Side-chain changes in a nanobody against a VbhA antitoxin protein

The target was the antitoxin VbhA domain-containing protein from Rhizobium sp. NFR07.

Target sequence: MTQERRRAVFETILKKTEERGDKFEDDPGFRASVEEWITGTIEISDLWERYRALCRMRQSAKAVIRSKLK

Starting nanobody (VHH), numbered sequentially along the chain: EVQLLESGGGLVQPGGSLRLSCAASGRTSSIDVMAWFRQAPGKERELVSEIYSGGSTNYADSVKGRFTISRDNSKNTLYLQMNSLKPEDTAVYYCNAFRFGRRKSKNYWGQGTLVTVSS

Computed backbone of the complex, before any changes:
């Protein structure tokens, strides 16, 4: 898949997220990973694994972030 | 909420074909990505194929040219056409659906369907 096609996929996901009244993920590390995927540096499976890891960390950390964990 | 129900698994000889289905129900209009994963005994779950809401697809190198992912939006059903099956394709195949959202991100899994490729 070309960089143009990858960017179009990402922009479609952004648009749909905003249309349903939410915001796309704004974590700077993840946004950098999206650009790595667009440029072909990583594959989509790596991108989704990074996002799934972020989501898992947030579920675990909802109680823990209040406790000053980094 | 989204529910995923896989079907179409079974026993097939090497070189054979199967078509997996994943029926999605609930609030499916907000799904950004649907995918097939598989897990063989003693191995980690791996991505097989995925399809984005805009229709673009991607495949693991091990299945390129043999497997085809597709989606019927009128039936809210994801398919995986598996041709030229090999013993190495033996696994439980899972349907996955994902929605991005800072507040409402969701990751949904089906229960899995077993594919056995053996002579």
């Amino acid at each position: 898949m070309t960089q143009e096609r990858r960017r179009a996929v990402f922009e479609t996901i952004l648009k749909k997220t905003e249309e349903r009244g939410d915001k796309f993920e704004d974590d700077p590390g993840f946004r950098a990973s999206v650009e790595e995927w667009i440029t072909g540096t990583i594959e989509i499976s790596d991108l989704w694994e990074r996002y799934r890891a972020l989501c898992r960390m947030r579920q675990s950390a909802k109680a823990v972030i209040r406790s000053k964990l980094k | 909420e989204v529910q995923l129900l896989e079907s179409g698994g079974g026993l097939v000889q090497p070189g054979g074909s199967l078509r997996l289905s994943c029926a999605a129900s609930g609030r499916t209009s907000s799904i950004d990505v649907m995918a097939w994963f598989r897990q063989a005994p003693g191995k980690e779950r791996e991505l097989v194929s995925e399809i984005y809401s805009g229709g673009s697809t991607n495949y693991a190198d091990s299945v390129k040219g043999r497997f085809t992912i597709s989606r019927d939006n009128s039936k809210n059903t994801l398919y995986l056409q598996m041709n030229s099956l090999k013993p190495e394709d033996t696994a439980v195949y899972y349907c996955n659906a994902f929605r991005f959202g800072r507040r409402k991100s969701k990751n949904y899994w089906g229960q899995g369907t077993l594919v056995t490729v053996s002579s």

Every structure and binding effect described here was computed rather than measured.

1. Swapping in F100M, a flexible methionine for an aromatic ring in the binder's CDR3, gave a weaker predicted binder than the starting design. Neither molecule could be placed reliably on the target, so no contact explained the loss. The starting design remained the current lead.

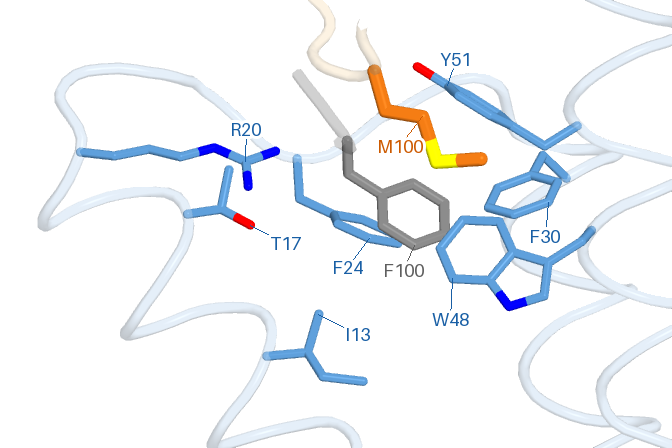
F100M with target Ile13, Phe24, Phe30, Trp48 and Tyr51, showing the old side chain in gray, the new one in orange and the target's residues in blue. Dashes in these pictures mark polar contacts in a single prediction; some don't hold up in repeat predictions, and the text doesn't count them.

2. Consider Y52R, in CDR2. Relative to the current lead, predicted affinity was lowered. An aromatic side chain gave way to a long, positively charged one, but its partners were uncertain both before and after.

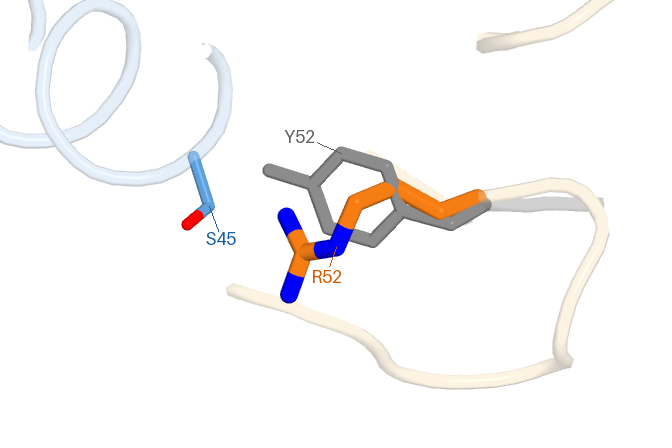
Y52R with target Ser45, the old binder laid onto the new pose.

3. The variant with D32N and V33T in CDR1 and R103G in CDR3 was expected to bind more weakly than the current lead. It lost two charges and gained a hydroxyl group. Its placement was unresolved, and no single change could be blamed.

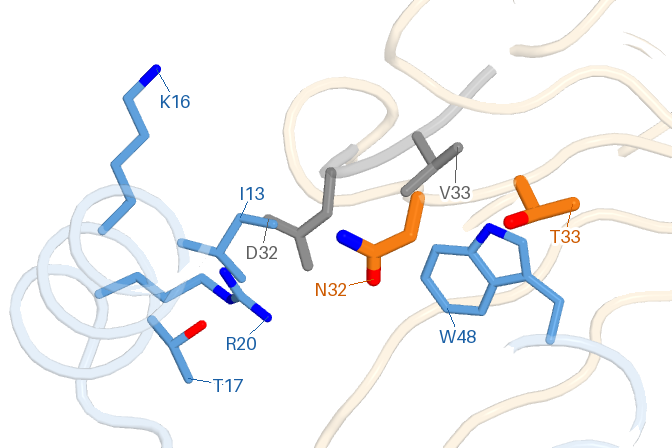
D32N and V33T with target Ile13, Lys16, Thr17, Arg20 and Trp48.

4. Carrying N96Y at the base of CDR3, the binder formed a modelled interaction that roughly matched that of the current lead. The larger ring seemed tolerated, but the binding geometry stayed uncertain and the change was not kept.

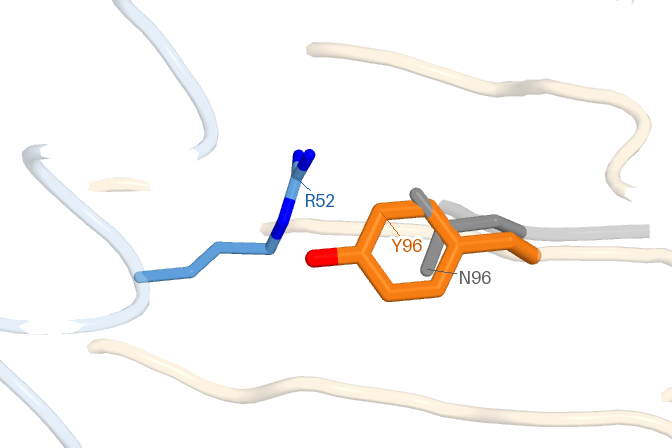
N96Y with target Arg52.

5. With D32Y in CDR1 and S56L in CDR2 swapped in, the binder ended up weaker in the prediction. Both changes replaced small polar groups with bulkier, more hydrophobic ones, yet no dependable complex emerged.

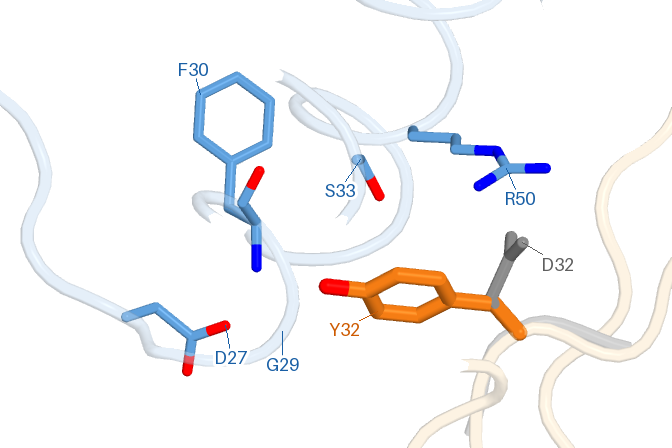
D32Y with target Asp27, Phe30, Ser33 and Arg50, the old binder laid onto the new pose.

6. Consider F100L, in CDR3. Computed affinity fell below that of the current lead. Leucine preserved the hydrophobic character but not the flat ring, and its contacts could not be assigned.

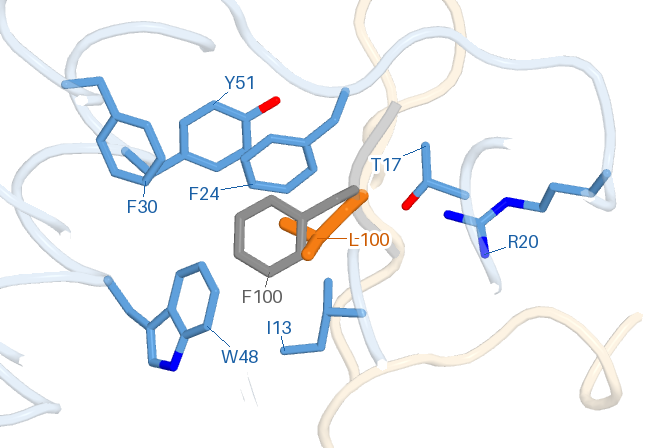
F100L with target Ile13, Phe24, Phe30, Trp48 and Tyr51.

7. The variant pairing D32N in CDR1 with S105M in CDR3 was predicted to bind more weakly than the current lead. Its position was again unclear. Losing the charge of binder Asp32 may have mattered, but that change was never tested alone.

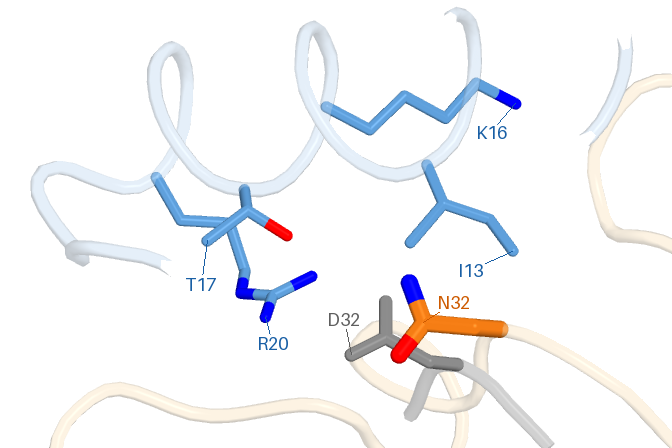
D32N with target Ile13, Lys16, Thr17 and Arg20.

8. Carrying D32S in CDR1 and Y52Q in CDR2, the binder formed a weaker predicted interaction than the current lead. Neutral polar groups replaced an acid and an aromatic ring, and there was no trustworthy structure to show which loss counted.

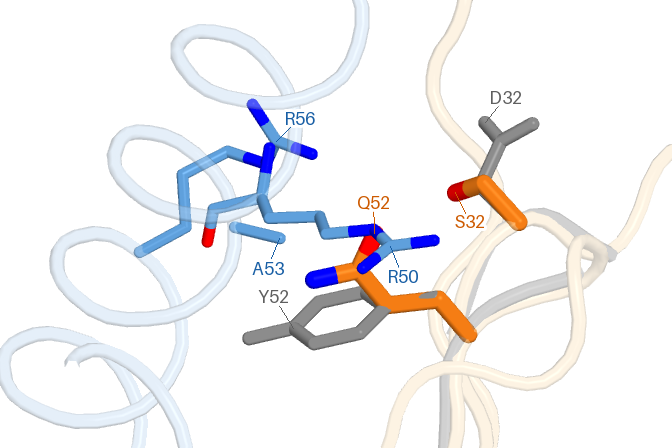
Y52Q and D32S with target Arg50, Ala53 and Arg56, the old binder laid onto the new pose.

9. Swapping in F100I left a weaker computed binder, still without a settled placement. Methionine, leucine and isoleucine had now all fallen short of phenylalanine, suggesting that this CDR3 position needed the size or shape of the ring as well as hydrophobicity.

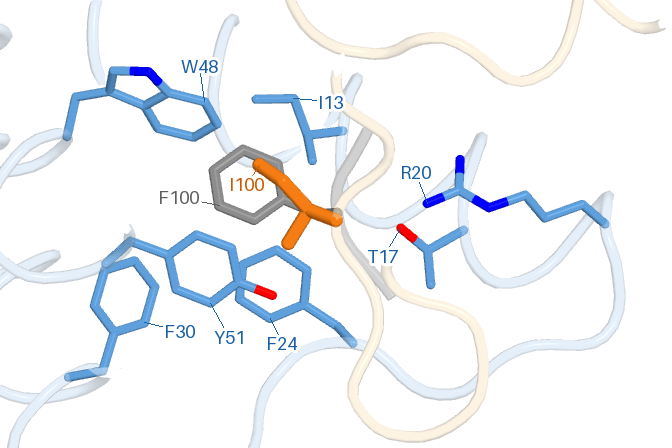
F100I with target Ile13, Phe24, Phe30, Trp48 and Tyr51.

10. Consider R99I, in CDR3. Relative to the current lead, still the starting design, predicted affinity dropped. A branched hydrocarbon replaced a flexible, positively charged side chain, but the models were too uncertain to supply a reason.

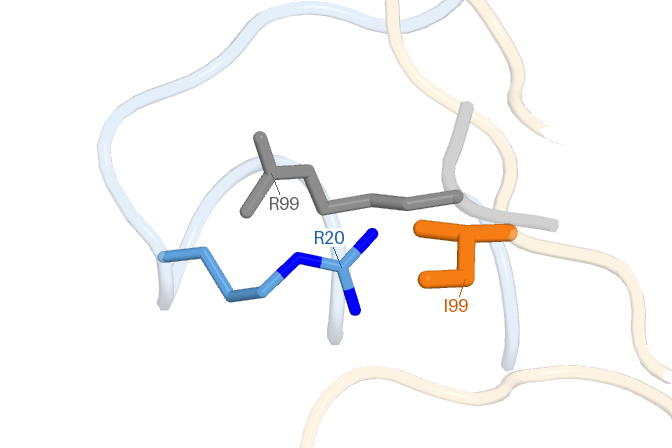
R99I with target Arg20.

11. The variant combining S56D in CDR2 with S105G and N107G in CDR3 was expected to bind far more strongly than the current lead. The binder now took up a well-defined position. Its Asp56 lay against target Met1 and Val9 and formed a salt bridge with Arg5, a positive residue on a target helix. Binder Gly105 only grazed target Asp22, and Gly107 had no lasting partner. The charge pair may have anchored CDR2, while the glycines may have let CDR3 bend into a better shape, but their shares could not be separated. All three changes were carried forward in the current lead.

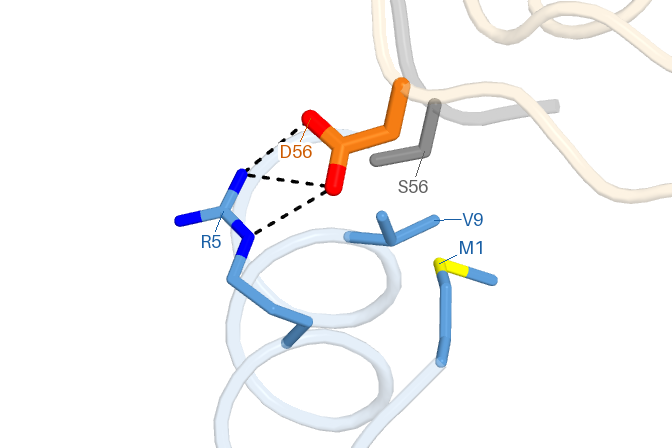
S56D with target Met1, Arg5 and Val9.

12. Carrying S53P in CDR2 and F100Y in CDR3, the binder formed a far weaker modelled interaction than the current lead. Binder Ser53 had rested against target Lys16, whereas proline met Ile13. Binder Phe100 had nestled among target Ile13, Phe24 and Phe30. Tyrosine traded Phe30 for Trp48 and Tyr51, keeping the backbone hydrogen bond to target Arg20. The whole binder shifted: its Asp32 and Glu50 left target Ile13 and Ile44 for salt bridges with target Lys16 and Arg52, its Tyr52 lost target Met1, and its Phe98 reached target Cys55. A hydroxyl in a hydrophobic patch or a proline constraining the loop could each have caused the disturbance. Neither change was kept.

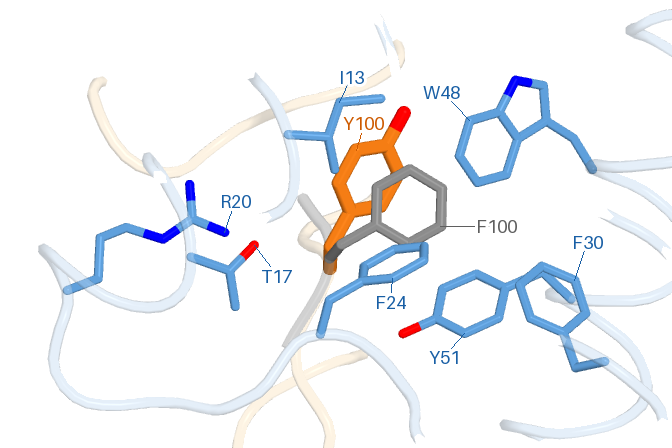
F100Y with target Ile13, Arg20, Phe24, Phe30, Trp48 and Tyr51.

13. With N96T, R102Y and R103Q swapped into CDR3, the binder ended up weaker than the current lead in the prediction. Binder Arg102 had stretched along the target loop from Lys23 to Asp26, forming a salt bridge with Asp26, though it sat near the like charge of target Arg58. Tyrosine held on to Lys23 and leaned against Arg58, but lost the bridge, the other loop packing and a backbone hydrogen bond to target Asp22. Binder Gln103 kept its own backbone bond to Asp22 but lacked arginine's packing there and its hydrogen bond to the backbone of target Gly21. Position 96 made no consistent contact either way, so the likelier cause was losing arginines suited to this acidic loop. The changes were dropped.

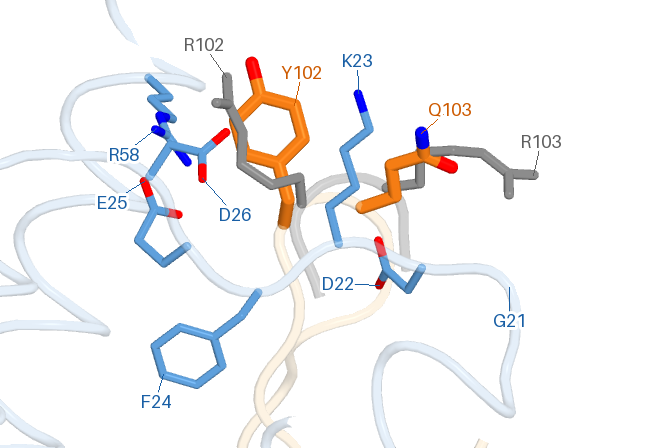
R102Y and R103Q with target Gly21 through Asp26 and Arg58.

14. Consider Y52W, in CDR2. Relative to the current lead, predicted affinity was raised. Binder Tyr52 had touched target Met1 and Val9. Tryptophan gave up Met1, kept Val9 and extended to target Ile13, Trp37 and Ile44, so its larger ring plausibly covered more of this hydrophobic surface. Next to it, binder Ser53 went from simply touching target Lys16 to hydrogen bonding with it. This variant became the current lead.

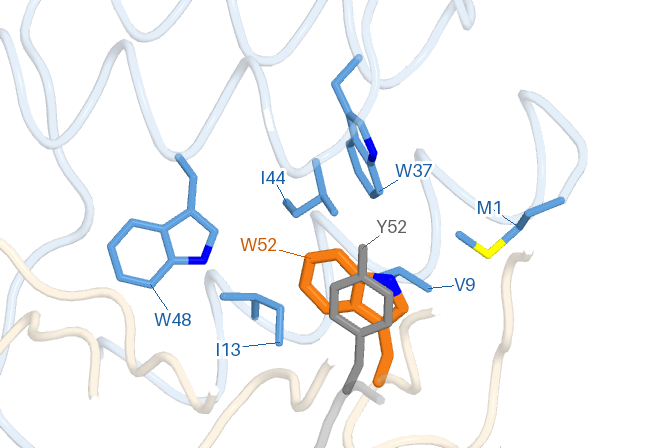
Y52W with target Met1, Val9, Ile13, Trp37, Ile44 and Trp48.

15. The variant with T28I in CDR1 and W52Y in CDR2 was expected to bind more strongly than the current lead. The restored tyrosine lost target Ile13, regained Met1 and retained Val9, Trp37 and Ile44. Elsewhere, the backbone of binder Ser30 gained a hydrogen bond to target Arg20, binder Val33 met target Ile44, and binder Glu50 approached the like charge of target Glu43. Binder Leu47 and Phe98 parted from target Ile44 and Tyr51, respectively, and binder Ser53 lost its hydrogen bond to target Lys16. The design differed from that of trial 11 only by T28I, so isoleucine evidently helped when position 52 was tyrosine. Neither residue at position 28 steadily touched the target, which suggested an indirect effect, perhaps on the shape of CDR1. Tryptophan was not tested alongside Ile28. Both changes passed into the current lead.

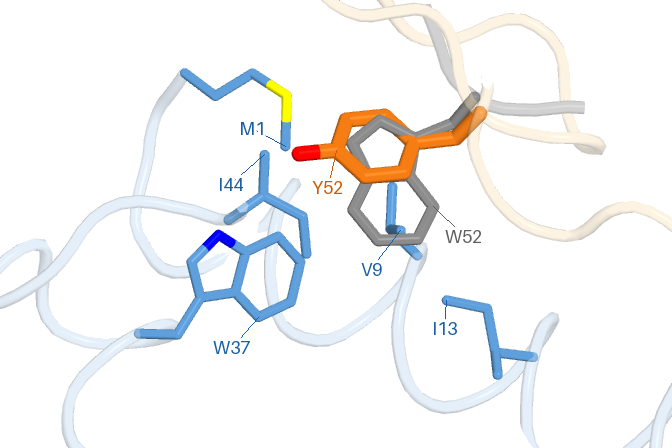
W52Y with target Met1, Val9, Ile13, Trp37 and Ile44.

16. Carrying K106G in CDR3, the binder formed a far weaker predicted interaction than the current lead. Lysine and glycine alike only brushed target Trp48, so direct contacts did not explain so large a loss. However, binder Phe100 lost its packing against Trp48. A third consecutive glycine, between Gly105 and Gly107, may have left the loop too loose to hold that ring in place. The change was discarded.

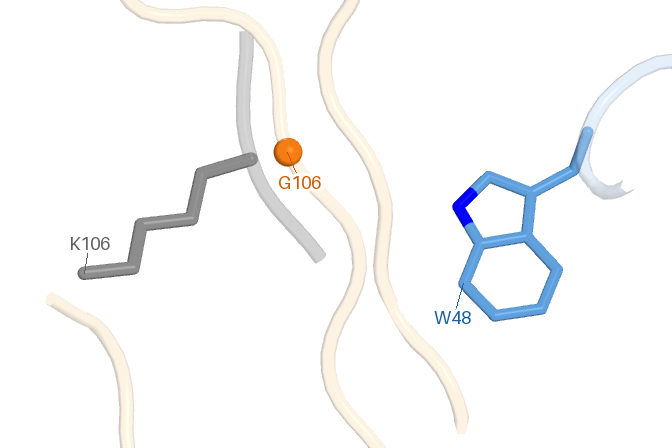
K106G with target Trp48.

The best design overall came from trial 15 and carried T28I, S56D, S105G and N107G. It had a confidently modelled interface and was predicted to bind far better than the starting nanobody.

Final sequence: EVQLLESGGGLVQPGGSLRLSCAASGRISSIDVMAWFRQAPGKERELVSEIYSGGDTNYADSVKGRFTISRDNSKNTLYLQMNSLKPEDTAVYYCNAFRFGRRKGKGYWGQGTLVTVSS

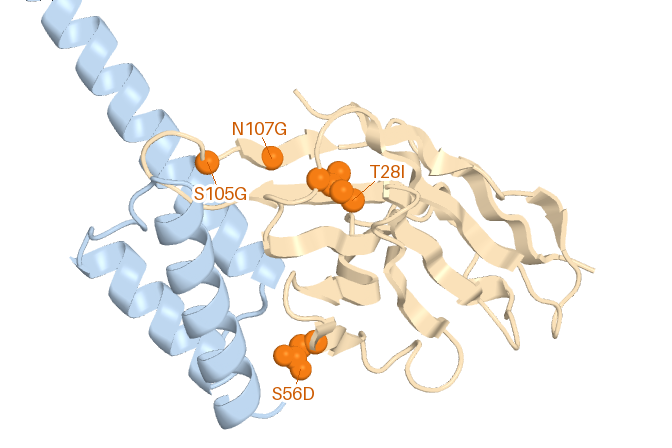
The whole final complex, with the target pale blue, the binder pale orange and the side chains that differ from the start as orange spheres.

Against this target, the predictions favored aromatic side chains on the hydrophobic surface. Binder Phe100 sat among target Ile13, Phe24, Phe30, Trp48 and Tyr51, and binder Phe98 covered target Ile44 and Trp48. Tyrosine or tryptophan at binder position 52 suited target Val9, Trp37 and Ile44.

Around that core, they favored complementary charges: binder Asp56 with target Arg5, binder Asp32 with target Arg20, and binder Arg102 with target Glu25 and Asp26. The backbone of binder residues 102 to 104 also hydrogen bonded to target Asp22. Positions with little direct contact seemed to matter too, with isoleucine preferred to threonine at 28 and lysine strongly preferred to glycine at 106. The glycines at 105 and 107 were supported only in combination with Asp56.

The predictions argued against aliphatic replacements for Phe100, arginine at 52, isoleucine at 99 and an unbroken run of glycines from 105 to 107. With less certainty about the individual changes, they also disfavored pairing Pro53 with Tyr100, and combinations that removed binder Asp32 or the arginines facing the target's acidic loop.